# Substitutions in a minibinder against CTC1

The target was a sequence annotated as CST complex subunit CTC1, possibly a single domain of the protein.

Target sequence: MYVADYIGLALIQDMTDKCLPQSEVLVKGKKTGVRVEGKVLEGVVCVYSHCYLLFLSHDCIFEETLTLALADLDKNILLESLWIGQVYQTDIFTGLRICDDKILFEFLAEKTWVLQVLQTARIRFPISLNALIHRGFQFKSYLQLEH

The binder was a helical minibinder of 91 residues.

Starting sequence: MIRRLLFAIYRAQKKAFLKILAKLAEFIESDDFDEDSIDKVIEDAVEIFREYAEEYEYDDETAKRKEERFREDMREILEMLREEKEEAERQ

The site on the target combined strand residues, including R35, E37, W83 and H134, with loops such as M15–P21, I123–S128 and G136–K140. All structures and outcomes were computed by structure prediction, and none was measured. Each mutant was made from the best design so far, called the reference, and compared with it. Substitutions always refer to the binder.

## R3L/L6K/K14A

All three positions lay in helix 1 of the starting design, which could not be placed reliably on the target. The mutant was predicted to bind far more tightly and became the reference.

L3 packed against target E63, W83 and V87, and A14 against target I127. K6 lay against target L20 and W83, formed a salt bridge with E37 and hydrogen-bonded to H58 and T65. Lysine plausibly suited this mixed surface, having a nonpolar stem and a charged tip, although no substitution was tested alone.

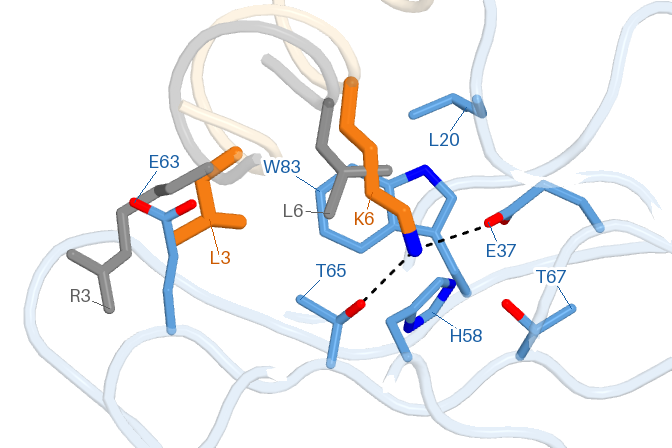
L6K and R3L near target L20, E37, H58, E63, T65 and W83, with old side chains gray, new ones orange and target residues blue. These views use one predicted model apiece and draw its polar contacts as dashes; the discussion ignores those that don't recur across predictions.

## D59S

Binder D59, in a loop, formed a salt bridge with target R35. The predicted effect of serine was neutral, and the reference stood. S59 only grazed R35, suggesting that the charge pair contributed little.

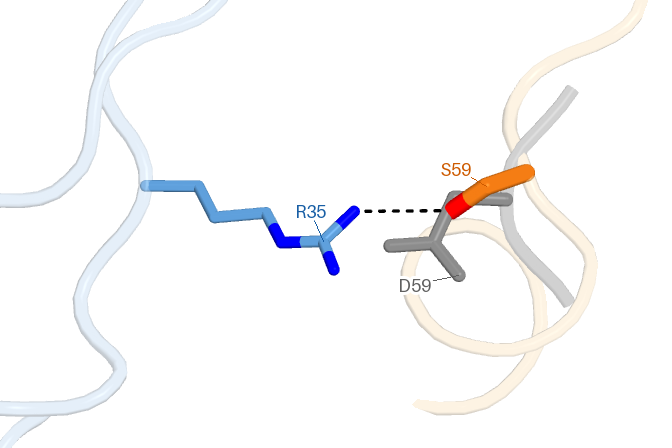
D59S beside target R35.

## L21M/D73N

In helix 1, L21 packed against target F125 and F139; in helix 3, D73 formed a salt bridge with target K140. Modelled binding was worse than that of the reference, and the pair was discarded.

M21 kept both aromatic partners, while N73 touched K140 without pairing charges. Binder R69 also lost its hydrogen bond to the backbone of target L79. These losses or methionine's flexibility might have mattered, but their effects could not be separated.

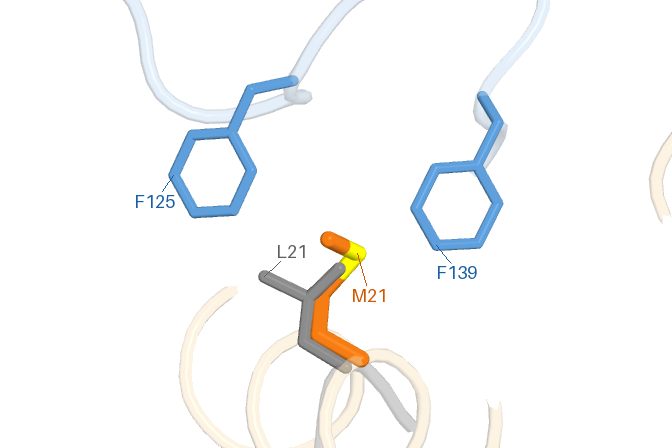
L21M beside target F125 and F139.

## L5M/R65Q/D73T

L5, in helix 1, rested on target M15, K18, C19 and L20. In helix 3, R65 hydrogen-bonded to the backbone of target G33, and D73 paired with target K140. Predicted affinity was about the same, so the reference remained.

M5 kept its partners except M15, Q65 brushed target N76 and I77, and T73 touched K140 without a salt bridge. That bridge therefore seemed dispensable, and an unlikely sole explanation for the preceding result.

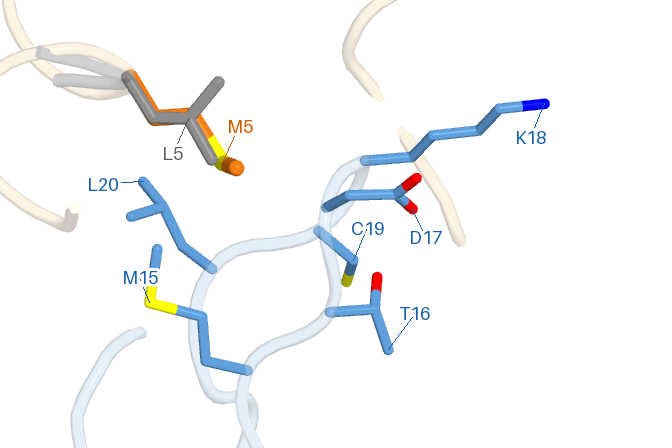
L5M against the target loop from M15 to L20.

## E54R

Binder E54, in helix 2, had no stable contact with the target. Reversing its charge kept computed binding steady and was not adopted. R54 also found no lasting partner, as expected away from the interface.

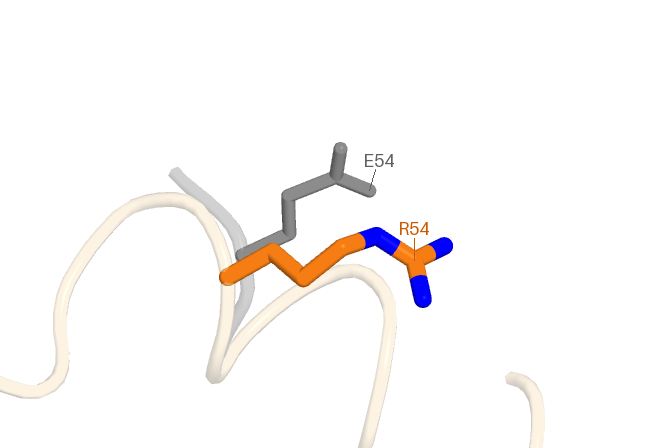
E54R, with no target residue near enough to be drawn.

## F17V

F17, in helix 1, packed against target P126, F137 and F139. In the prediction, valine seemed to help, and the mutant became the reference.

V17 retained these partners and added target I127. Some contacts disappeared elsewhere, including the salt bridge between binder D73 and target K140. A compact hydrophobic side chain may have let the helix settle more comfortably against these loops.

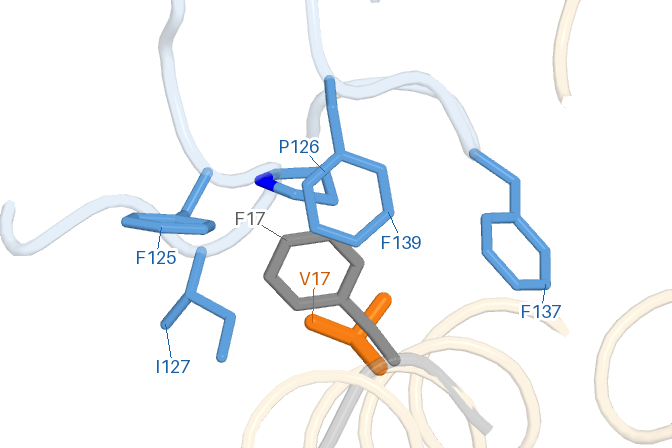
F17V among target F125, P126, I127, F137 and F139.

## V17P

The new V17 sat against target P126, I127, F137 and F139. The proline mutant was predicted to bind far more loosely and was rejected. It could no longer be positioned with confidence. Proline lacks a backbone amide hydrogen, and probably disrupted helix 1 in the middle of its binding face.

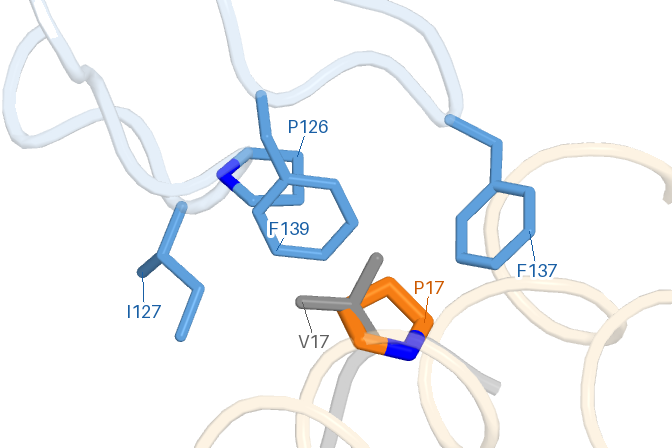
V17P with target P126, I127, F137 and F139.

## D73P

Binder D73, in helix 3, now simply rested against target K140. The computed outlook for proline was neutral, leaving the reference in place.

P73 touched both K140 and F139 of the target, and binder M74 also reached F139, but binder Q13 lost its contacts with target G136. Gains and losses may have balanced. This position evidently accommodated proline more readily than position 17.

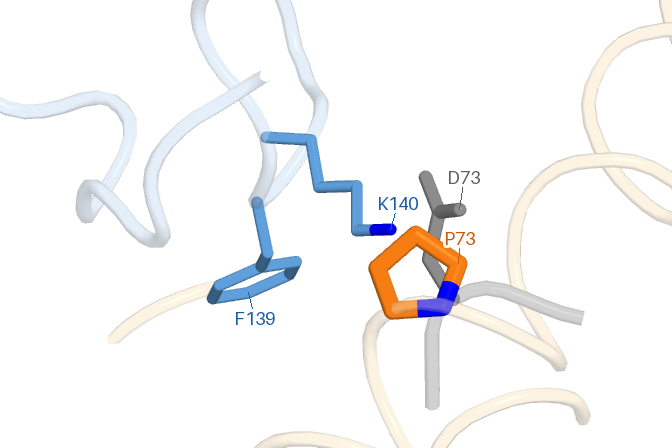
D73P beside target F139 and K140.

## F7M

F7, in helix 1, packed against target W83, V87 and H134. With methionine, predicted binding was on par with the reference, which was retained. M7 kept only W83, suggesting that the ring's wider reach was not essential.

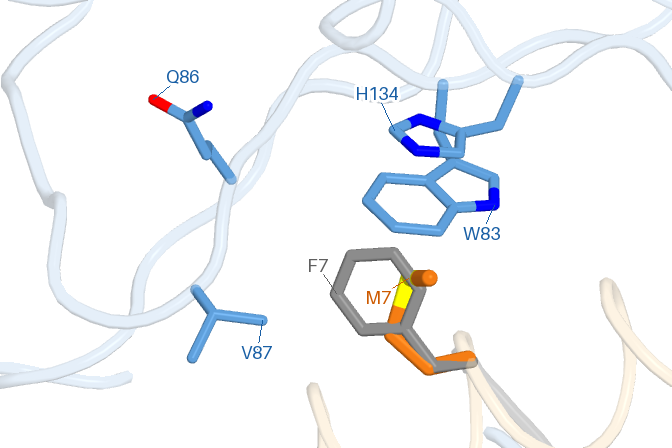
F7M near target W83, Q86, V87 and H134.

## Y52W/D73P

Y52, in helix 2, packed against target F137, while D73 touched target K140. Predicted affinity was higher, and both substitutions entered the reference.

W52 stayed on F137, and P73 again contacted F139 and K140. Binder Y10 gained a hydrogen bond to the backbone of target S128, while binder Q13 exchanged backbone bonds to target G136 and F137 for one to P126. Since D73P alone had been neutral on the same reference, the gain pointed to Y52W, by itself or with the proline. The larger ring may have covered F137 better.

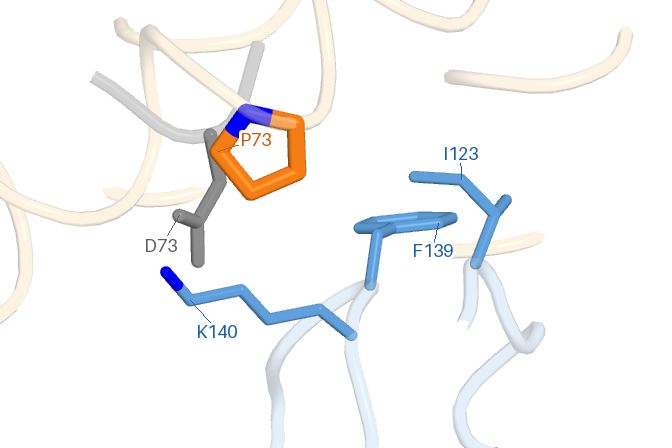
D73P with target I123, F139 and K140.

## A16L

A16, in helix 1, also lay against target F137. Here leucine lowered modelled binding sharply and was discarded.

L16 still touched F137, but binder W52 no longer did, and contacts shifted as far away as binder L3 and K6. The larger side chain probably crowded out the tryptophan and displaced the helix.

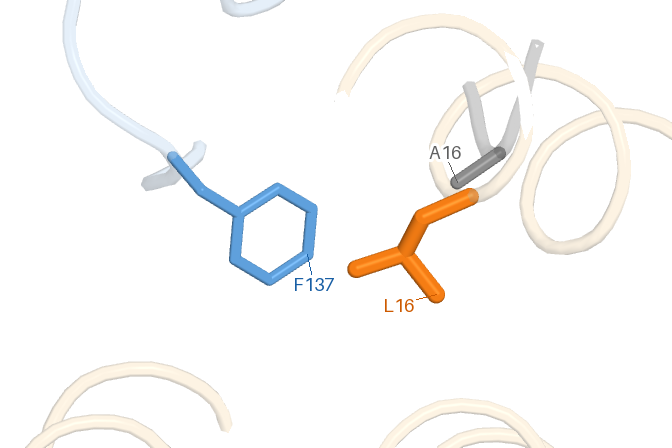
A16L against target F137.

## Y58P

Binder Y58, in a loop, hydrogen-bonded to target Q13 and packed against it and target C19, Q22 and R35. Proline appeared to improve predicted binding and was carried forward.

P58 retained only C19 and Q22, so the contacts did not explain the gain. Proline may instead have stiffened the loop in a favorable shape.

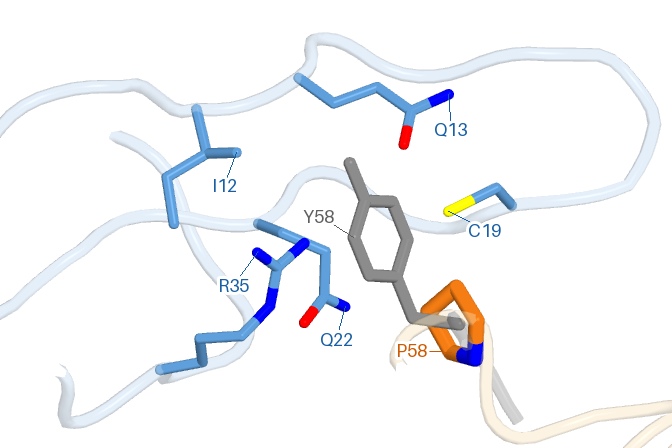
Y58P near target I12, Q13, C19, Q22 and R35.

## L5F/Y10D/A16G

In helix 1, L5 lay on target M15, K18, C19 and L20, and A16 on target F137. Y10 packed against target I127 and H134 and hydrogen-bonded to the backbone of S128. The mutant was predicted to bind much more weakly and was rejected.

F5 touched only K18, D10 made just a hydrogen bond to H134, and G16 scarcely reached F137. Binder K6 also lost its hydrogen bonds to target H58 and T65. Removing the tyrosine ring and placing flexible glycine in a helix were both plausible causes, but neither was isolated.

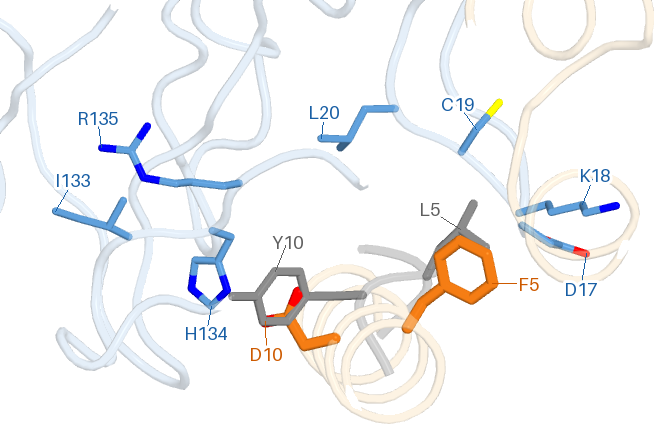
L5F and Y10D near target D17–L20 and I133–R135.

## I2P

I2, at the start of helix 1, packed against target M15, L20, H58, C60 and E63, and its backbone hydrogen-bonded to E63. The expected effect of proline was neutral, and the reference stood.

P2 kept its packing against M15, C60 and E63 but lost the hydrogen bond. A helix's first turn generally accepts proline, which may explain the tolerance.

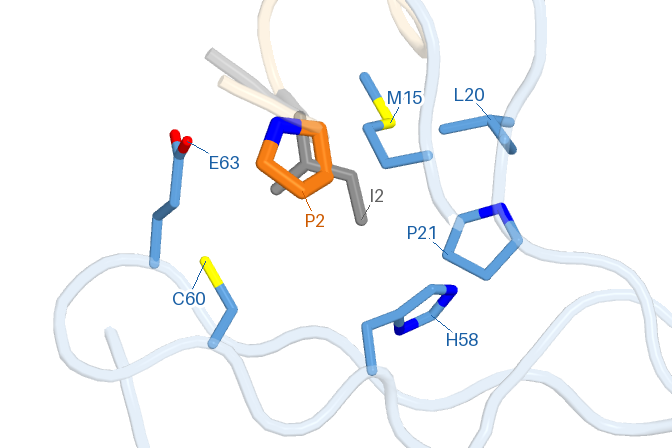
I2P among target M15, L20, P21, H58, C60 and E63.

## I9R/R69M

I9, in helix 1, touched target L20; R69, in helix 3, hydrogen-bonded to the backbone of target L78 and L79. Computed binding matched that of the reference, so neither substitution was kept.

R9 formed a salt bridge with target E37, and M69 packed against L79. One position traded nonpolar contact for polar and the other did the reverse, perhaps with offsetting effects.

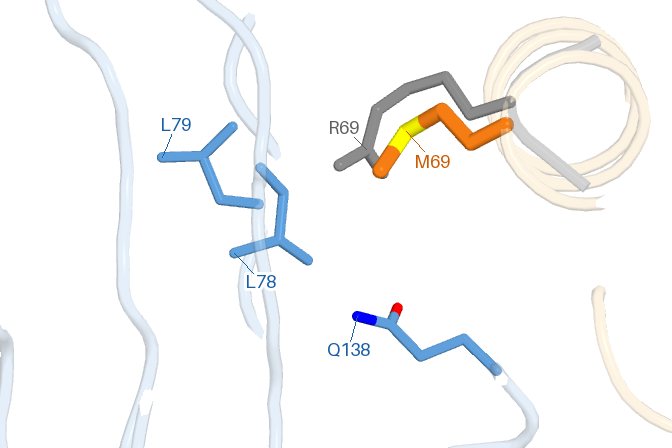
R69M near target L78, L79 and Q138.

## L5F/M74I

L5 rested on target M15, K18, C19 and L20, and M74, in helix 3, on target F139. Predicted affinity was essentially unchanged, as was the reference.

F5 and I74 preserved those contacts, suggesting that both positions accepted other hydrophobic shapes. This also shifted suspicion for the L5F/Y10D/A16G result toward positions 10 and 16.

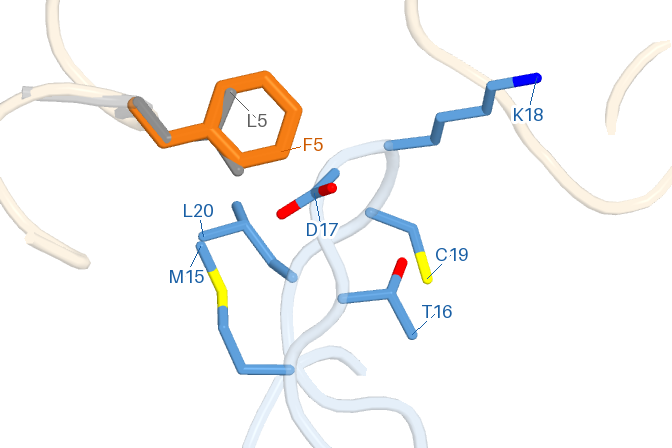
L5F against the target loop from M15 to L20.

## K66N

K66, in helix 3, made only glancing contact with target L78. Asparagine kept modelled binding steady and was not retained.

The backbone of N66 hydrogen-bonded to target Q138, while binder E76 lost its salt bridge with target K140. That bridge had also vanished in the preceding three neutral mutants, suggesting that it mattered little.

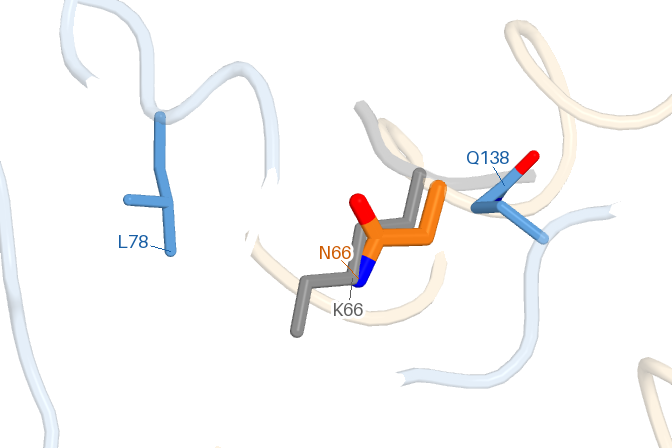
K66N near target L78 and Q138.

## L5H/K6R

L5 packed against target M15, K18, C19 and L20. Its neighbor K6 touched target L20 and W83, paired with E37 and hydrogen-bonded to H58 and T65. The double substitution seemed to hurt predicted binding and was discarded.

H5 only skimmed the target loop. R6 kept the packing and salt bridge, but hydrogen-bonded to target T67 in place of H58 and T65. Either histidine's polarity or arginine's broader tip could have been responsible.

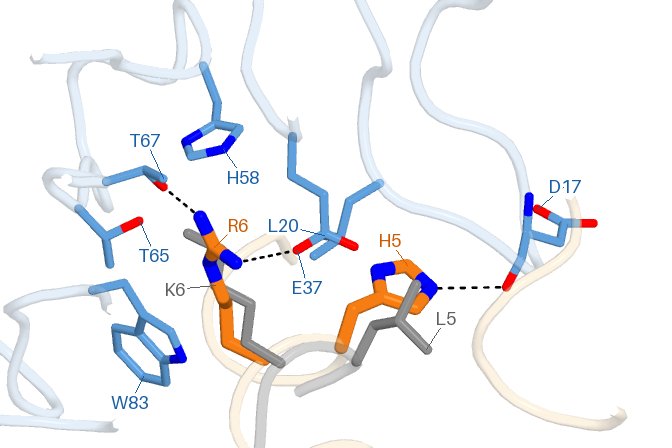
K6R and L5H near target D17, L20, E37, H58, T65, T67 and W83.

## The resulting design and what the target favors

The best design was the reference established by Y58P, carrying R3L/L6K/K14A/F17V/Y52W/Y58P/D73P. It had a confidently modelled interface and was predicted to bind far better than the starting design.

Final sequence: MILRLKFAIYRAQAKAVLKILAKLAEFIESDDFDEDSIDKVIEDAVEIFREWAEEYEPDDETAKRKEERFREPMREILEMLREEKEEAERQ

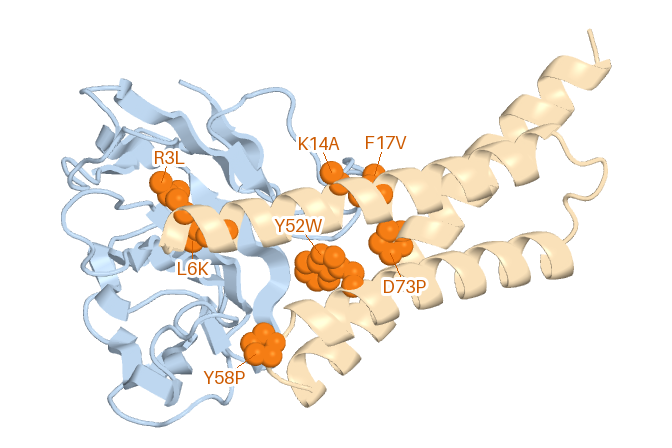
The whole complex, with the target pale blue, the binder pale orange and side chains differing from the start shown as orange spheres.

The predictions favored a binder whose first helix spanned two patches. Around target L20 and W83, they favored hydrophobic residues at binder positions 3 and 5, with lysine at 6 reaching target E37, H58 and T65. Around target I127, F137 and F139, they favored small alanines at binder positions 14 and 16, compact valine at 17 and tryptophan at 52, in a design retaining Y10 and L21. Proline was favored at binder loop position 58 and accepted at 73. Several of these preferences rested on combined substitutions.

Salt bridges to target R35 and K140 appeared to add little to predicted binding. The clearest things to avoid were bulk at binder position 16 and proline at 17. The predictions also argued against the combinations L5F/Y10D/A16G, L5H/K6R and L21M/D73N. Overall, they favored an intact first helix with side chains sized to fit, especially around target F137.